# Fitting a helical minibinder to ribosomal protein uL23

This site on uL23, a large ribosomal subunit protein from Planctomycetota, posed a problem of mixed chemistry. Prolines, leucines and phenylalanines lay among charged side chains and loop backbone, so a binder had to cover nonpolar surface without leaving polar groups stranded from water.

The target sequence was: MLEPHYILRRPLLTEKSTQAMESANMYTFEVDRRASKRDIKAAVEKAFGVTVEKVNTQNRKGGSRRFRYGTVEAGEWKRATVRIAEGQKIDLF

The 65-residue minibinder, which met the target with two helices, began as: HFSEEELRERRMIRRRADRKWRKRQRYLRLAEEARRAGDDESFDTYTARANAALVLYDHFMELLQ

Modelled complex:
């Protein structure tokens, strides 16, 4: 079972995602590639004290891996966009 | 050598990072209190919140590098 506090990797703060926060109450995160939509919902709700109404995910590739000992993930990551309940917000700043 | 505009931006980013660091420390204190009280649900919740604050702190600190 994935621990909720290990699922969220970082926020994605682009011009498009910032606009979605303001216009649609939608927030975008990089998350663990193994996380299900249910895992992501629980993690966001617990981490920020909000109610998540919808989760959309996309599998993404990015970044090269440096040479190192052992197995390193290939830079695969999951993008998650969550909509939270009207009247709530996540304080990313 | 940073321009005036860059210095203002960096000060803002550092203030945001500092705010997230303080939030993390607050939630770690709450988590410890919950642990002492045997309140596993609150401990898990406050730990999750402290880790989310650390994620945001790390994000802003990367912008300053």
């Amino acid at each position: 079972m994935l621990e909720p506090h290990y699922i969220l990797r970082r926020p994605l703060l682009t011009e498009k995602s910032t606009q979605a926060m303001e216009s649609a109450n939608m927030y975008t995160f990089e998350v663990d590639r193994r996380a299900s939509k249910r895992d992501i919902k629980a993690a966001v709700e617990k981490a920020f004290g909000v109610t998540v109404e919808k989760v959309n995910t996309q599998n993404r590739k990015g970044g090269s891996r440096r040479f190192r000992y052992g197995t390193v993930e290939a830079g695969e990551w999951k993008r998650a966009t969550v909509r939270i309940a009207e009247g709530q917000k996540i304080d990313l700043f | 050598h940073f321009s005036e505009e860059e210095l203002r931006e960096r000060r803002m980013i550092r203030r945001r990072a500092d705010r997230k660091w303080r939030k993390r420390q607050r939630y770690l204190r709450l988590a410890e209190e919950a642990r002492r009280a045997g309140d596993d649900e609150s401990f898990d919740t406050y730990t999750a919140r402290a880790n989310a604050a650390l994620v945001l702190y790390d994000h802003f600190m990367e912008l300053l590098q």

All structures here were computed, and every verdict on binding came from a prediction about the interface rather than an experiment. Each round altered the working design, meaning the best so far, and was judged against it.

## Helix 2 against the target's strands

Round 1 made V55F in binder helix 2, where valine had rested against target R10. The variant ranked lower and was dropped. It could not be placed reliably on the target, so it is only an inference that the rigid ring was too bulky.

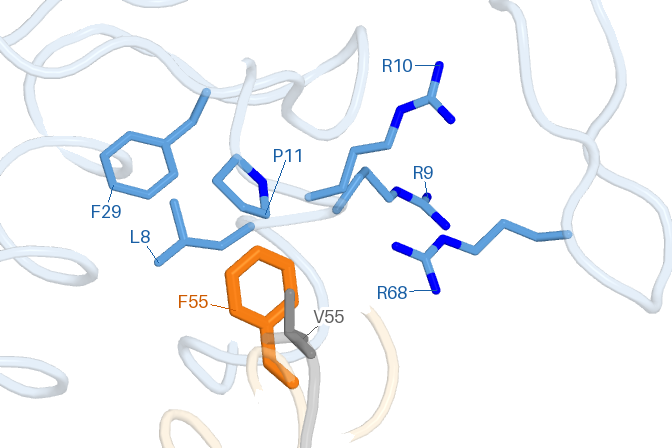
V55F, with the old side chain in gray, the new one in orange, and target residues including R9, R10, P11 and F29 in blue. These views use one predicted model apiece and draw its polar contacts as dashes; the text counts only contacts that most of the models share.

One turn along, binder H59 lay against target P11 and L13, and round 2 tried H59F. Predicted binding was improved, and the substitution was kept. Phenylalanine touched the same residues, whose hydrocarbon surfaces probably suited it better than they suited a polar imidazole.

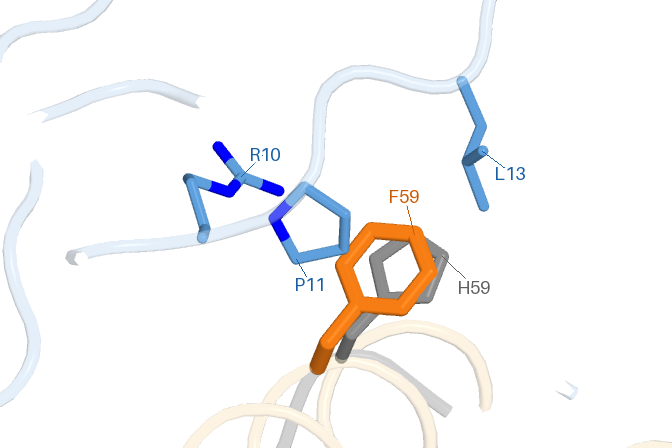
H59F beside target R10, P11 and L13.

## Helix 2 against the target's helices

Round 3 introduced D44I, replacing an aspartate that only grazed target K46. Predicted binding was weaker, so D44 stayed. No trustworthy complex emerged, but even a loosely placed carboxylate may have offered the lysine an attraction that isoleucine could not.

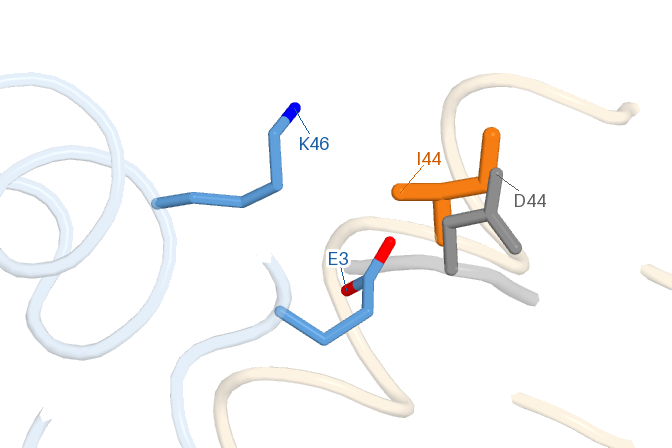
D44I near target E3 and K46.

In round 4, N51S shortened a side chain that leaned on target P4. The change was predicted to be tolerated, though it was not adopted. Serine just brushed target H5, suggesting that little depended on the asparagine's packing.

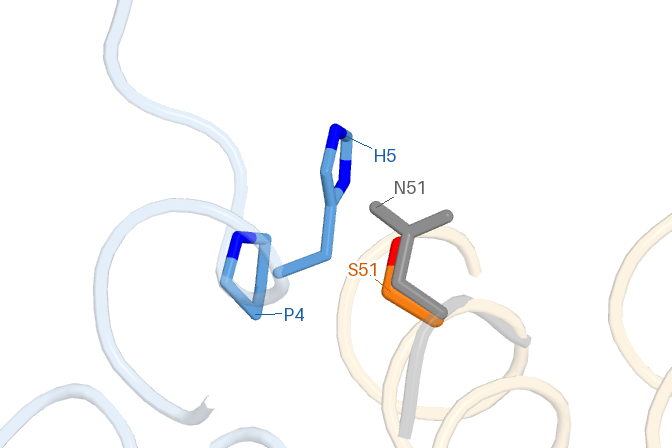
N51S with target P4 and H5.

## The nonpolar face of helix 2

Binder F60 sat against F93, the target's C-terminal residue, when round 5 made F60V. This ranked higher and became the working design. Valine still met F93. Elsewhere, binder R16 replaced R19 in hydrogen bonding to the F93 backbone, binder T45 and T47 reached target K46 and H5 respectively, and binder K23 lost its salt bridge to target D91. The helices may have settled differently, but the contacts gave no clear explanation.

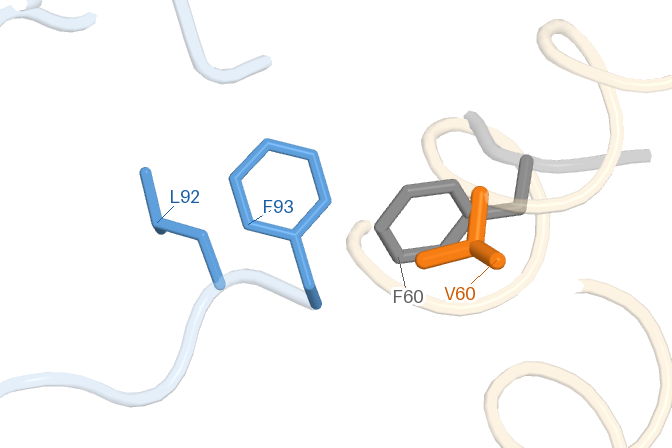
F60V next to target L92 and F93.

Round 6 combined V55I/F59Y, at a valine then touching target R9 and a phenylalanine spanning target P11, L13 and F93. Predicted binding was reduced, and both were discarded. Isoleucine added target L8, while tyrosine held P11 and L13 but lost F93. A hydroxyl in nonpolar surroundings could have been costly, as could the larger branched residue at 55; the round did not separate them.

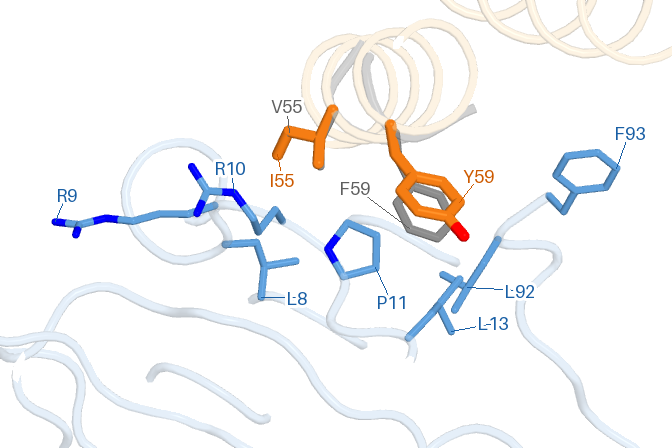
V55I/F59Y among target L8, R9, P11, L13 and F93.

Binder L56 nestled among target P11, F48 and L92, and round 7 changed it with L56V. The variant ranked far lower, so leucine remained. The model found no dependable binding arrangement. Valine was probably too short to bridge this meeting of strand, helix and loop, and it also favors helices less.

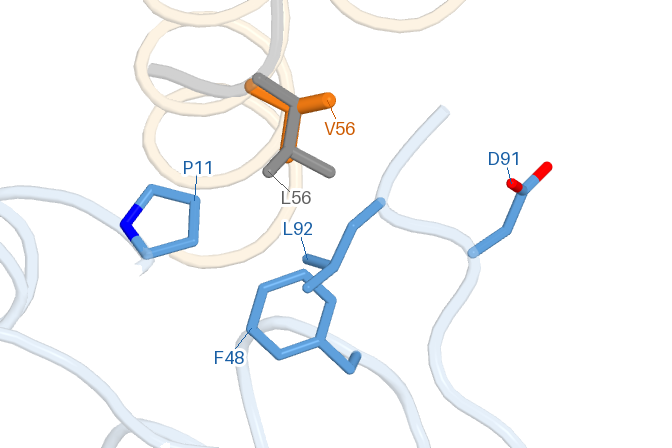
L56V with target P11, F48, D91 and L92.

Round 8 paired A48V/M55's two sites in the double substitution A48V/V55M, where alanine had touched target K46 and valine target R9. Together they were predicted to be advantageous, and both were carried forward. Binder V48 covered target P4, H5, K46 and A47, while M55 stretched across target L8, R9, R10, P11 and F29. Flexible methionine may have followed a surface that phenylalanine could not, but both positions gained packing and neither could be credited alone.

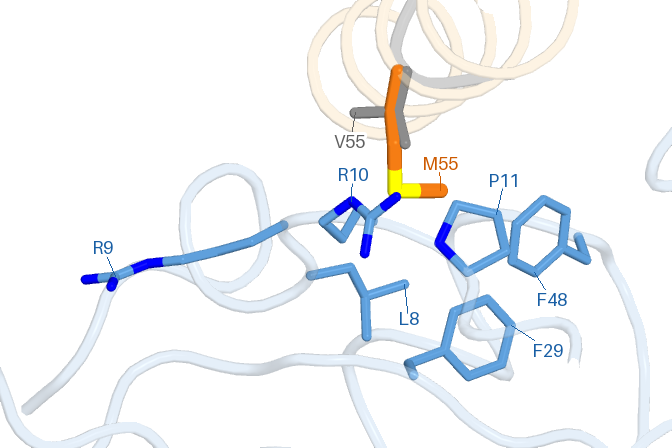
V55M against target L8, R9, R10, P11, F29 and F48.

## The target's C-terminal loop and neighboring strands

Round 9 involved both binder helices through R16F/M55H. Arginine had lain against target F93 and hydrogen bonded to its backbone, while methionine covered target L8 through P11 and F29. Predicted binding was much weaker, and the pair was rejected. With no credible complex to inspect, a lost hydrogen bond at 16 and a polar ring at 55 both remained plausible causes.

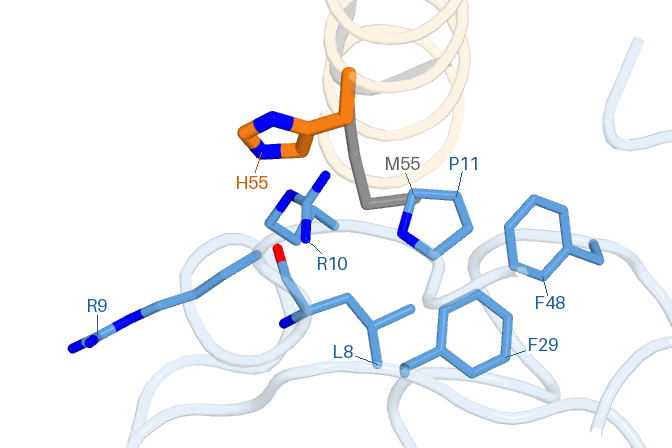
M55H, overlaid on the earlier design's pose, with target L8 through P11, F29 and F48.

Round 10 tested V60Y at the valine adjoining target F93. Predicted binding was essentially unchanged, and V60 stayed. Tyrosine kept that contact and hydrogen bonded to the target L92 backbone, while binder R19 and K23 recovered their links to target F93 and D91. Losses may have offset these gains, as binder T47 and N51 let go of target H5, and M55 of target L8.

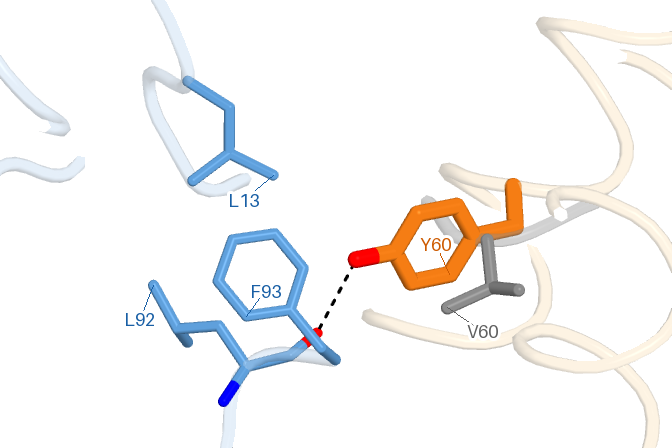
V60Y beside target L13, L92 and F93.

Binder K20, in helix 1, hydrogen bonded to the backbone of target D91 and F93 and lay along F93. Round 11's substitution, K20Y, was predicted to be severely damaging and was not kept. Tyrosine retained only the D91 hydrogen bond. Although binder R16 gained a salt bridge to D91, binder V60 and L63 both parted from F93. Lysine's slender chain and charged tip probably held the target's tail where helix 2 could meet it.

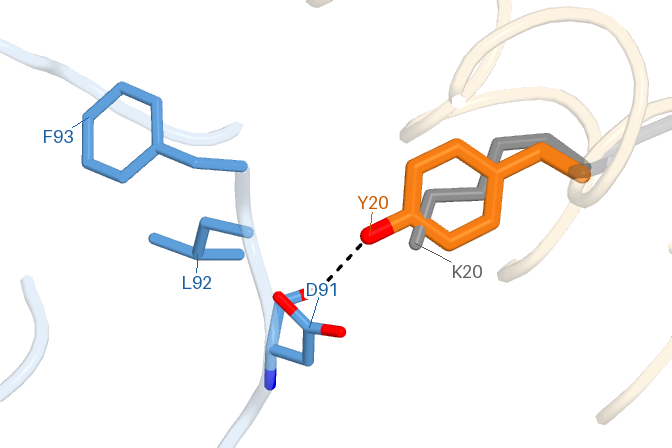
K20Y facing target D91, L92 and F93.

Round 12 made F59I, exchanging the ring that contacted target P11, L13 and F93 for a branched chain. Predicted binding was sharply reduced, and F59 was retained. The variant's placement was too uncertain to read. Hydrophobicity alone seemed insufficient here, with a broad, flat nonpolar face the likelier requirement.

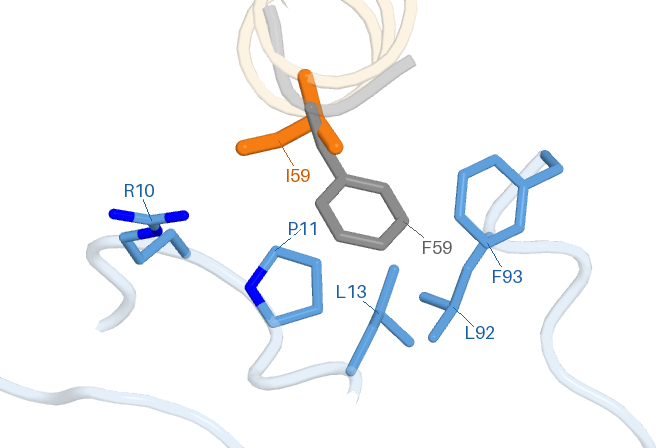
F59I with target R10, P11, L13, L92 and F93.

In round 13, K20G/M55Q replaced the lysine bonded to target D91 and F93 and the methionine lying over target L8 through P11 and F29. It ranked far below the working design and was set aside. No convincing bound structure was obtained. Glycine would remove the lysine's contacts and could loosen helix 1, while glutamine would put an amide where methionine had packed; either or both might have been responsible.

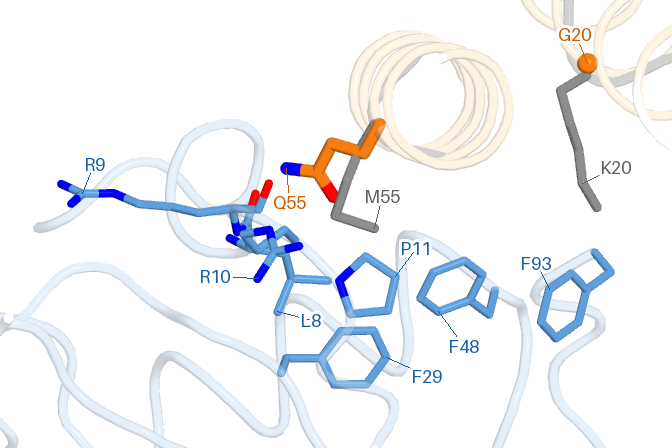
K20G/M55Q, superimposed on the earlier design's pose, with target L8 through P11, F29, F48 and F93.

Round 14 brought together N51S/V60W. Asparagine had hydrogen bonded to the backbone of target H5, and valine had touched target F93. Predicted binding was stronger, and the pair entered the working design. Serine rested on H5, while tryptophan spanned target L13 and F93 and hydrogen bonded to the L92 backbone. Binder T47 and V48 lost contact with H5, and M55 with target L8.

Since N51S alone had been neutral, tryptophan was the likelier contributor, though that test used an earlier design. Size could not explain position 60, where valine had outranked phenylalanine and matched tyrosine. Combining a hydrogen bond with the reach to L13 may have set the indole apart.

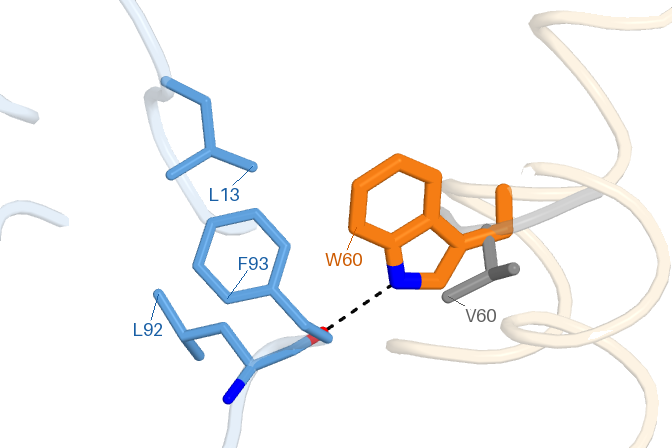
V60W alongside target L13, L92 and F93.

## Along helix 1

Round 15 tried R16I, at an arginine that now rested on target F93 without a steady hydrogen bond. The ranking hardly moved, and R16 stayed. Isoleucine also touched F93, and binder D44 came near the like-charged target E3. Position 16 apparently could do without its charge in this design.

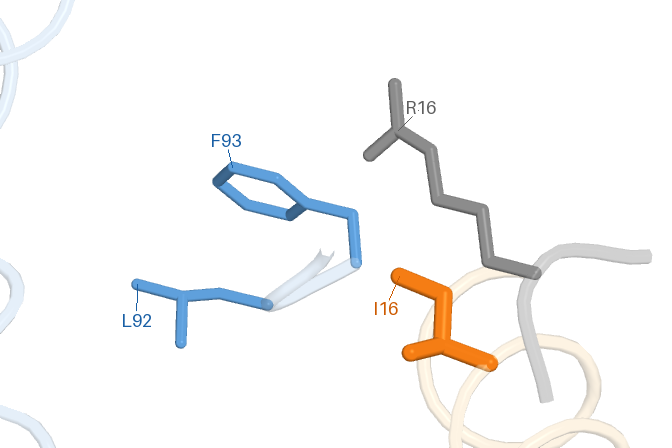
R16I near target L92 and F93.

Round 16 made E5A, at a binder glutamate with no persistent target contact. Predicted binding was about the same, and the substitution was not taken up. Alanine made no lasting contact either, as expected outside the interface.

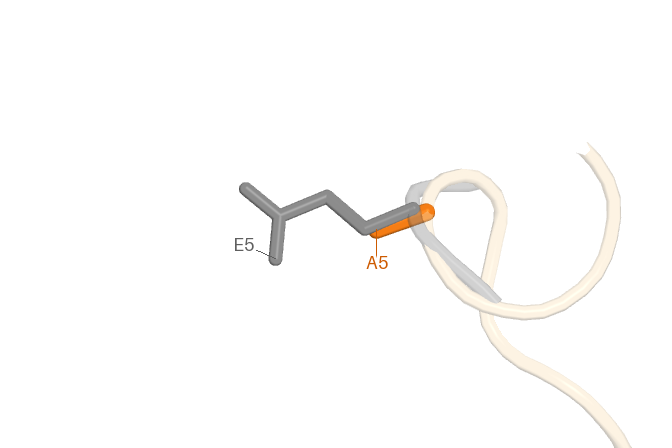
E5A, with no target residue near enough to be drawn.

## What the site asked of a binder

The best design came from round 14 and carried A48V/N51S/V55M/H59F/F60W. It ranked far above the starting design, with a confidently predicted interface.

Its sequence was: HFSEEELRERRMIRRRADRKWRKRQRYLRLAEEARRAGDDESFDTYTVRASAALMLYDFWMELLQ

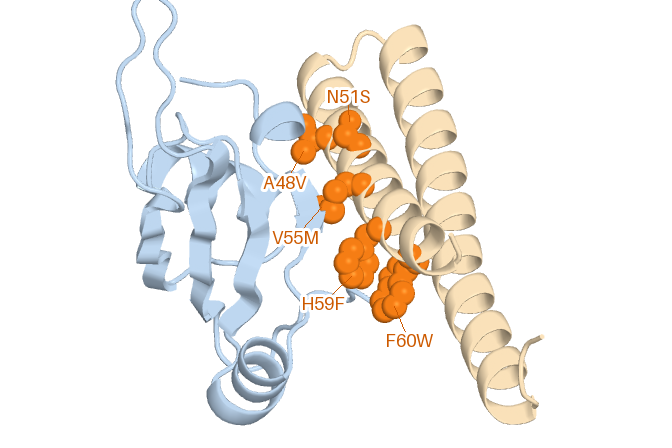
The whole final complex, with the target in pale blue, the binder in pale orange and side chains that differ from the start as orange spheres.

The predictions favored a nonpolar face on binder helix 2, built around leucine at 56 for target P11 and L92, and phenylalanine at 59 for target P11 and L13. Within paired substitutions, they also favored valine at 48 against the target's helices, flexible methionine at 55 along target R9 and R10, and tryptophan at 60 for both packing and a backbone hydrogen bond.

Around that face they preferred complementary charges, with binder K20 at target D91 and F93, and binder D44 near target K46. Binder positions 5, 16 and 51 tolerated the single changes tried. The choices to avoid, by these predictions, were a shorter residue at 56, isoleucine at 44 or 59, and a bulky ring at 20 or 55, with polar replacements at 55 and 59 also suspect.